Substitutions in an antibody Fv directed at the MGS-like domain of carbamoyl phosphate synthase

The target was the MGS-like domain of the carbamoyl phosphate synthase large chain from Bacillus anthracis.

Target sequence: INIPTHGSVIITVADKDKEEAMEIAKRFHEIGYNLLATAGTAQSLTEQNIPVQVVNKIDSEDYNLLDIIRQGKAQFVINTLTKGKQPARDGFRIRRESVENGVACLTSLDTTRAILRVLESMTFSAHSMKEITQTKRHEVVHA

Starting Fv: VH: QVQLVQSGAEVKKPGASVKVSCKASGYSFKDYQMHWVRQAPGQGLEWMGYINPYFGTAKYNEKFRGKATMTSDTSASTAYMELSSLRSDDTAVYYCARQDLISNALDYWGQGTTVTVSS VL: DIVMTQSPSTLSASVGDRVTITCKASQDVLHKLAWYQQKPGKAPKLLISDASSLQSGVPSRFSGSGSGTEFTLTISSLQPDDFATYFCQQSQYIPYTFGQGTKLEIK

This is the structural model for those sequences.
Amino acid sequence: INIPTHGSVIITVADKDKEEAMEIAKRFHEIGYNLLATAGTAQSLTEQNIPVQVVNKIDSEDYNLLDIIRQGKAQFVINTLTKGKQPARDGFRIRRESVENGVACLTSLDTTRAILRVLESMTFSAHSMKEITQTKRHEVVHA
Amino acid sequence: QVQLVQSGAEVKKPGASVKVSCKASGYSFKDYQMHWVRQAPGQGLEWMGYINPYFGTAKYNEKFRGKATMTSDTSASTAYMELSSLRSDDTAVYYCARQDLISNALDYWGQGTTVTVSS
Amino acid sequence: DIVMTQSPSTLSASVGDRVTITCKASQDVLHKLAWYQQKPGKAPKLLISDASSLQSGVPSRFSGSGSGTEFTLTISSLQPDDFATYFCQQSQYIPYTFGQGTKLEIK
């Protein structure tokens, strides 16, 4: 699976998962991802001063999260909806659309954290290498 | 067809206030953050902050805290910025600009509103 | 605040030239960098988002590259419509900040 290093993340999580998802969303934002979320999740992010754009749920007739997935505009989808006929049907459609468009759909926050650790390591390594290179250039010029 | 139409030019005296409007059309107003950017005569661009119309919450560049107040009226698809206690160095063109849904870039801009503060 | 420094401040060029404008950030802003074009008396126009993503309707002679602290806007073959002022903007950290601008003039 191709792991993108920046771009957009769609976050749509069940109420019980919102607190844990806020930490995850903040971490995606800190490594440069743009955050998109459905209204309930977006409200929680806004309350914590995390920049987020609201996207319409799958059942909206307006431009919605499936449209974003189909257009290749999202790099990750985090979807942890709970049991129920409608949430299960929506979750299935989101996962199917993600697979059909090559978008990583993460249904476990534990898996999402594991991927985040990898992405953060890649970002930290690139940042550290630039700092080391700049420091060595200064030392050569001054020496 | 996304379009942002701002209110007309204003001439004000020091100490007054002004409220600039930005009427949006061609998209779902509540779903996009609206930014305000100023440009003093002959100068570059300066980010002032944004309003999130869905929640009615604003985020300010601290330089403008207390000077600018950003609000919105979702039923009118209109964002507002009020500038208080105007000074001559508040003379500028003020732009509204929509944040792109996917990125933090500003993809559509209003035509600008010139505010002139003269003693 | 993150300072965005553009160079050069003014650039004179002829139609057909390849033009390069640079933008340097005082801190790492990852890929959160946009380029705007502004003509006199007009609002800015978005050209490039996320350092290298070309906006729909923007000619392919415009391209962006870079990440972290150093970014480049390139116009591969300058056209008459391209004489304008160009601004970069970082959007990783609040307050979002613009570069001071690069005025591209016809020679």

The site included target strand residues Asn34 and Leu36, the loop from Pro51 to Asn56, and a helical face bearing Ala39, Ala42, Gln43 and Thr46, extending to His29, Lys73 and His127. Numbering was sequential along each chain. Nothing was assayed: structures and binding effects alike were computed predictions. Each variant was made from, and compared with, the best design so far.

1. Light-chain p.Tyr96Trp enlarged a residue that only grazed target Pro51. It was predicted to leave binding essentially unchanged and was not retained. The tryptophan found no stable partner, suggesting that a larger ring had little to offer here.

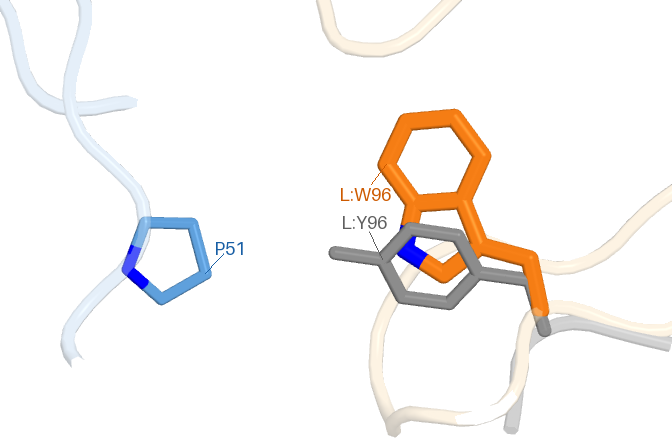
Light-chain p.Tyr96Trp near target Pro51, with the old side chain in gray, the new in orange and target residues in blue. The close-ups each come from a single predicted structure, whose polar contacts are dashed; the text follows the consensus of the predictions, so the two can differ.

2. Heavy-chain p.Leu101Tyr replaced a CDR-H3 leucine lying against target Gln53, Tyr63 and Ile68. The substitution was predicted to weaken binding and was discarded. Tyrosine kept those partners, added target Leu36 and Val55, and hydrogen-bonded to Tyr63. However, heavy-chain Gln99 and Asp100 lost their hold on target Gln53, so accommodating the ring may have disturbed the loop.

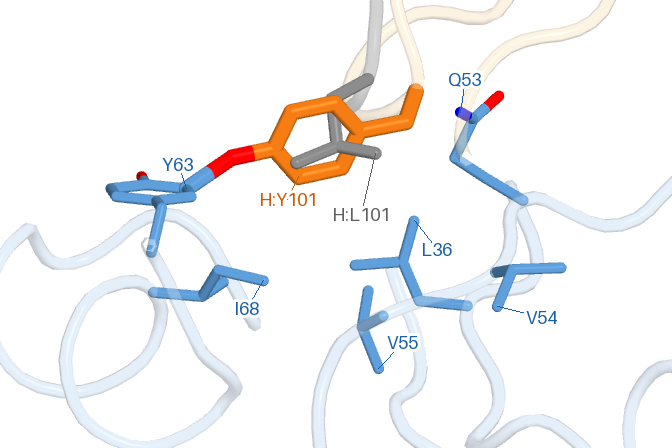
Heavy-chain p.Leu101Tyr among target Leu36, Gln53, Val55, Tyr63 and Ile68.

3. Heavy-chain p.Tyr54Ile was paired with light-chain p.Tyr96Leu. The first tyrosine rested on target Ala39 and Val54, while the second brushed Pro51. Predicted binding stayed about level, and the starting design stood. Heavy-chain Ile54 kept only target Val54, and light-chain Leu96 made no lasting contact. Gains elsewhere, including a salt bridge from heavy-chain Lys30 to target Asp62, may have balanced the losses.

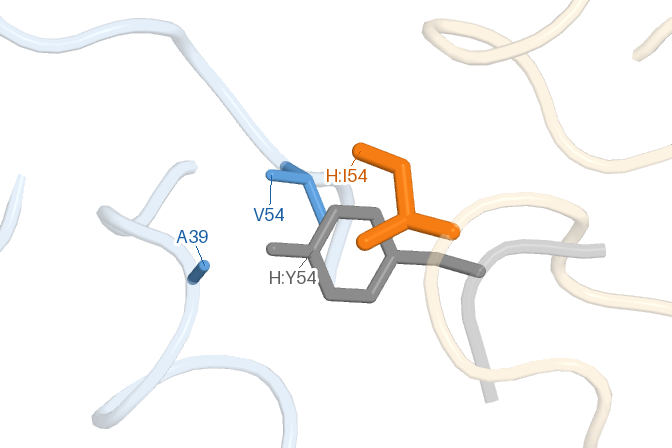
Heavy-chain p.Tyr54Ile beside target Ala39 and Val54.

4. Heavy-chain p.Asp31Tyr/p.Thr57Val altered a CDR-H1 aspartate hydrogen-bonded to target Asn56 and a CDR-H2 threonine just reaching target Thr46. The pair was predicted to strengthen binding greatly and became the best design so far. Tyrosine preserved the hydrogen bond while packing against target Val54 and Asn56, and valine settled against Thr46. Added packing without loss of the polar contact was a plausible cause, although neither substitution was tested alone.

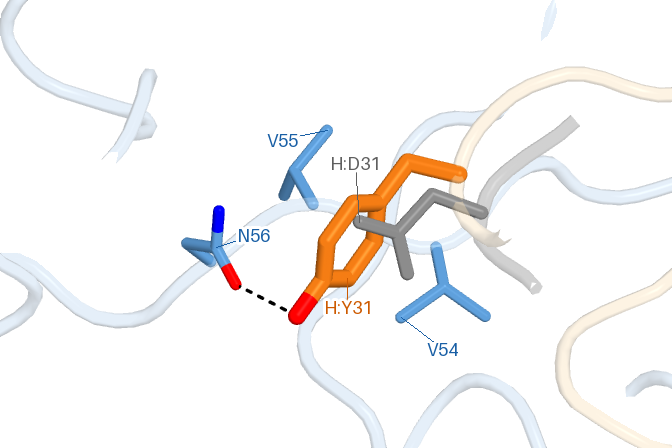
Heavy-chain p.Asp31Tyr beside target Val54, Val55 and Asn56.

5. Heavy-chain p.Phe55His was combined with light-chain p.Ser53Thr. The phenylalanine covered target Ala42, Gln43, Thr46 and Val54, whereas the serine had no regular partner. This variant was predicted to weaken binding and was set aside. Histidine retained only target Gln43, the new threonine remained unengaged, and heavy-chain Val57 lost target Thr46. The smaller, more polar ring probably suited the helical face less well.

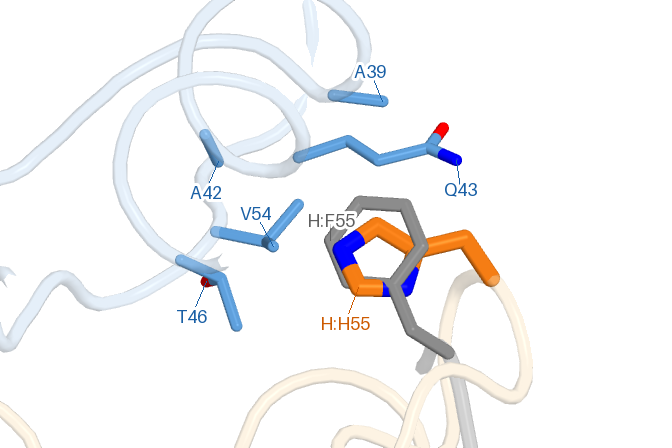
Heavy-chain p.Phe55His with target Ala42, Gln43, Thr46 and Val54.

6. Heavy-chain p.Phe55Asp/p.Asn104Trp replaced the same phenylalanine and a CDR-H3 asparagine hydrogen-bonded to target Asn34. Little change in binding was predicted, and neither substitution was kept. The Fv shifted on the target, with the aspartate disengaged and the tryptophan spread across target Asn34 to Leu36 and Pro51 to Gln53. That new packing may have compensated for the missing phenylalanine.

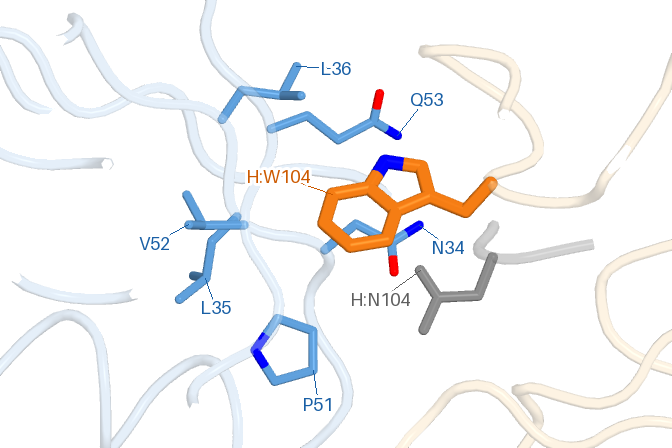
Heavy-chain p.Asn104Trp with target Asn34 to Leu36 and Pro51 to Gln53.

7. Heavy-chain p.Leu106Met changed a CDR-H3 residue without a persistent target contact. Its predicted effect on binding was negligible, so the best design so far stood. Methionine likewise made no sustained contact, consistent with a conservative exchange outside the binding surface.

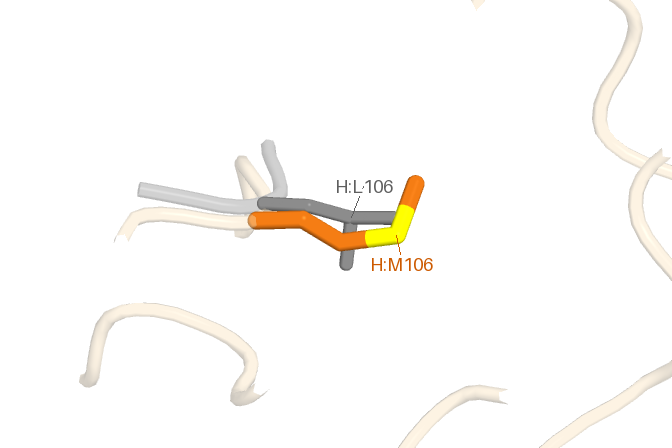
Heavy-chain p.Leu106Met, with no target residue near enough to be shown.

8. Light-chain p.Tyr96Trp recurred, now alongside heavy-chain Tyr31 and Val57, with the old ring still skimming target Pro51. Binding was again predicted to be similar, and the substitution was dropped. Tryptophan remained without a stable partner, which suggested that the position contributed little in either background.

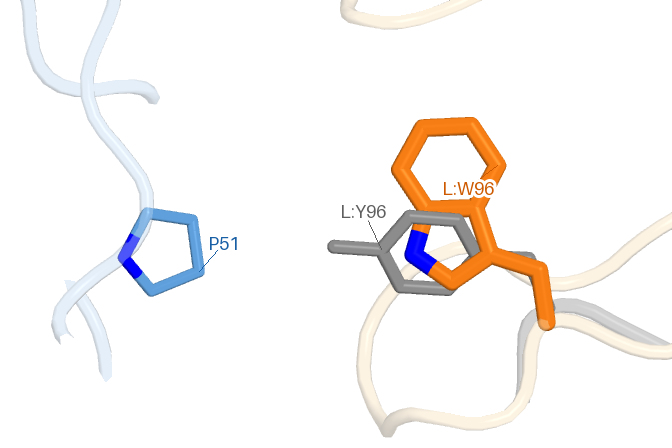
Light-chain p.Tyr96Trp near target Pro51.

9. Heavy-chain p.Asn104Ser accompanied light-chain p.Lys32Arg. Both original residues hydrogen-bonded to target Asn34, and the lysine also lay against Gly32. The combination was predicted to weaken binding, though with some doubt, and was not adopted. Serine scarcely reached target Asn34. Arginine kept the lysine's contacts and bonded to the backbone of target His29 and Tyr33, while light-chain Gln92 lost its bond to His29. The new bonds may not have repaid those lost, but the two effects could not be separated.

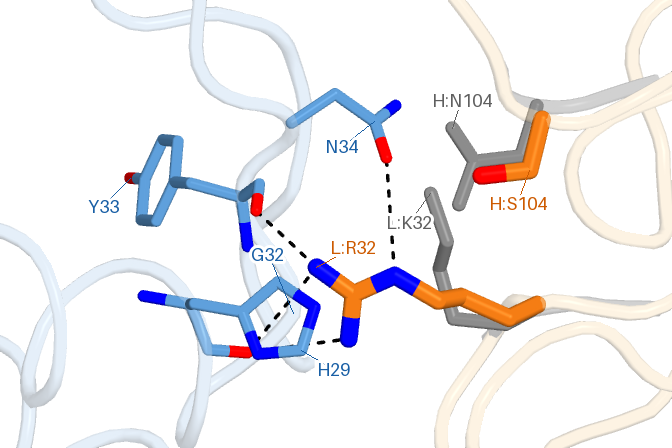
Light-chain p.Lys32Arg and heavy-chain p.Asn104Ser with target His29, Gly32, Tyr33 and Asn34.

10. In heavy-chain p.Gln33Phe/p.Leu106Met, the outgoing glutamine bonded to the backbone of target Val52 and leaned on Gln53, while the leucine had no consistent partner. Predicted to strengthen binding slightly, this variant became the best design so far. Phenylalanine exchanged the hydrogen bond for packing along target Pro51, Val52 and Gln53. Because methionine stayed disengaged and had been neutral alone in variant 7, the ring was the likelier source of the gain.

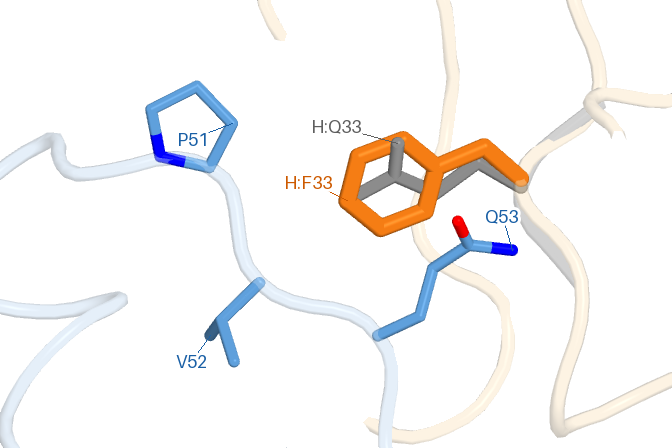
Heavy-chain p.Gln33Phe beside target Pro51, Val52 and Gln53.

11. Heavy-chain p.Tyr32Ser came with light-chain p.Gln92Leu. The tyrosine lightly touched target Gln53 and Tyr63, and the glutamine bonded to the backbone of target His29. Modelled binding held steady, and both were left behind. Serine only grazed target Gln53, while leucine rested on His127, perhaps trading one modest contact for another.

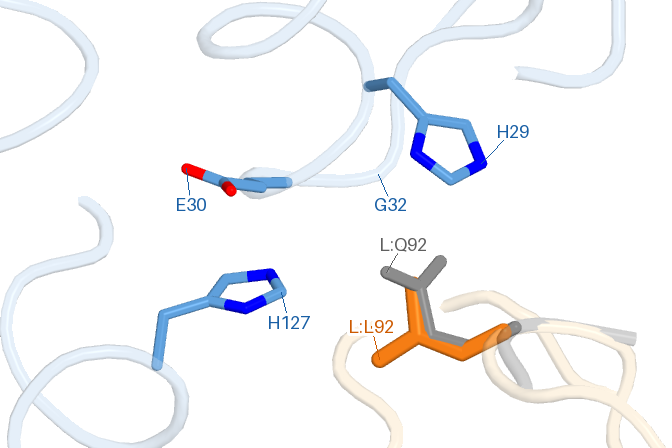
Light-chain p.Gln92Leu with target His29, Glu30, Gly32 and His127.

12. Heavy-chain p.Tyr31Ile/p.Val57His replaced the tyrosine engaging target Val54 and Asn56 and the valine against Thr46. The pair was predicted to weaken binding slightly and was not carried forward. Histidine still met target Thr46, but isoleucine retained only Val54. Losing both the packing and the hydrogen bond at target Asn56 was a plausible cause, though a contribution from histidine could not be excluded.

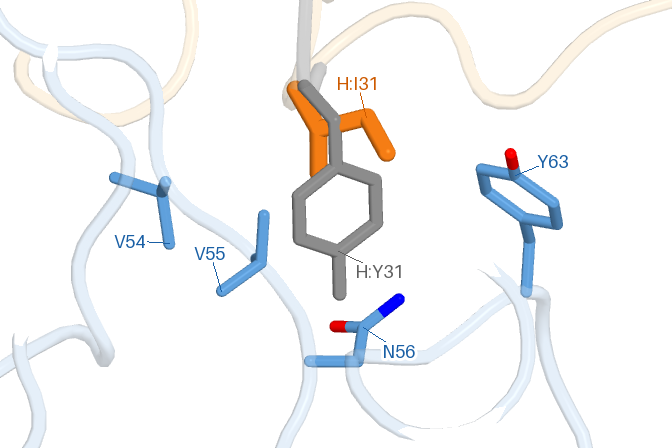
Heavy-chain p.Tyr31Ile with target Val54, Val55, Asn56 and Tyr63.

13. Heavy-chain p.Ile102Gln changed a CDR-H3 residue that lay against target Lys73 and bonded through its backbone to Ser8 and Asn34. It was predicted to strengthen binding slightly, giving a new best design so far. Glutamine kept the packing but lost those bonds. Meanwhile, heavy-chain Asp100 gained a salt bridge to target Lys73 and a backbone hydrogen bond to Gln53, so the benefit may have come indirectly, through adjustment of the loop.

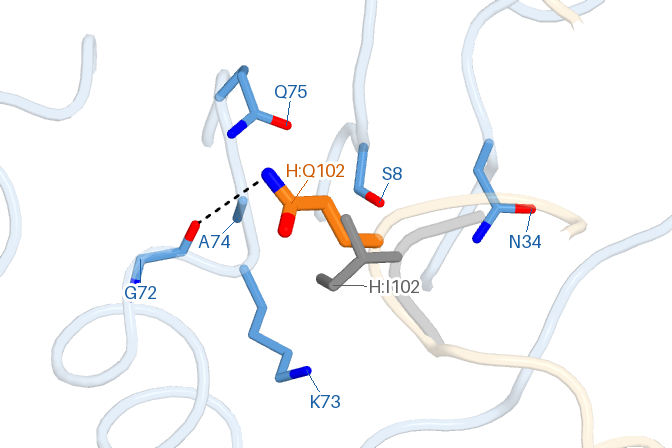
Heavy-chain p.Ile102Gln among target Ser8, Asn34, Lys73 and Gln75.

14. Heavy-chain p.Gln102Ile/p.Ser103Thr reverted the glutamine against target Lys73 and replaced a serine in marginal contact with Asn34. No appreciable change in binding was predicted, and the variant was not retained. Both new residues bonded through their backbones to target Asn34, and isoleucine still met Lys73. These bonds may have offset the backbone bonds that heavy-chain Phe33 and Asp100 lost to target Gln53.

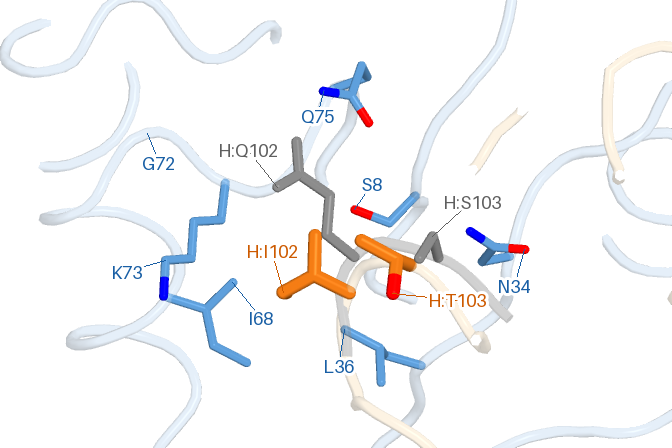
Heavy-chain p.Gln102Ile/p.Ser103Thr with target Ser8, Asn34, Leu36, Ile68 and Lys73.

The best design overall was variant 13, carrying heavy-chain p.Asp31Tyr/p.Gln33Phe/p.Thr57Val/p.Ile102Gln/p.Leu106Met and an unchanged light chain. Together, these substitutions were predicted to strengthen binding greatly over the start, and the interface was modelled with confidence.

Final Fv: VH: QVQLVQSGAEVKKPGASVKVSCKASGYSFKYYFMHWVRQAPGQGLEWMGYINPYFGVAKYNEKFRGKATMTSDTSASTAYMELSSLRSDDTAVYYCARQDLQSNAMDYWGQGTTVTVSS VL: DIVMTQSPSTLSASVGDRVTITCKASQDVLHKLAWYQQKPGKAPKLLISDASSLQSGVPSRFSGSGSGTEFTLTISSLQPDDFATYFCQQSQYIPYTFGQGTKLEIK

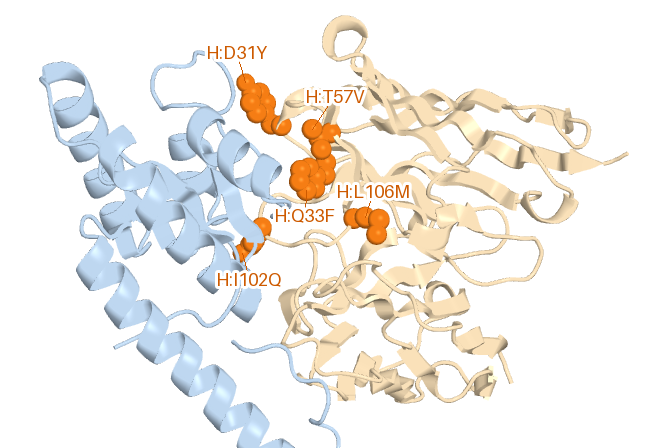
The final complex, with the target in pale blue, the Fv in pale orange and substituted side chains as orange spheres.

The predictions favored a binder that covered the target loop from Pro51 to Asn56 with aromatic rings: heavy-chain Phe33 at one end and Tyr31, which also supplied a hydrogen bond, at the other. The adjoining helix suited the largely nonpolar surfaces of heavy-chain Tyr54, Phe55 and Val57. In CDR-H3, the preferred arrangement placed acidic Asp100 and, by a small margin, polar Gln102 beside target Lys73, with aliphatic heavy-chain Leu101 against target Leu36, Gln53 and Ile68. Light-chain Asp28, Leu30, Lys32 and Gln92 supplied packing and hydrogen bonds around target Glu30 to Gly32 and His127.

The predictions argued against tyrosine at heavy-chain position 101. Less directly, since the evidence came from paired substitutions, they disfavored a polar replacement for heavy-chain Phe55 without compensating packing, and the loss of side-chain hydrogen bonds to target Asn56 or Asn34 with nothing at that position in their place. Extra contacts at one residue did not ensure stronger predicted binding when its neighbors lost theirs.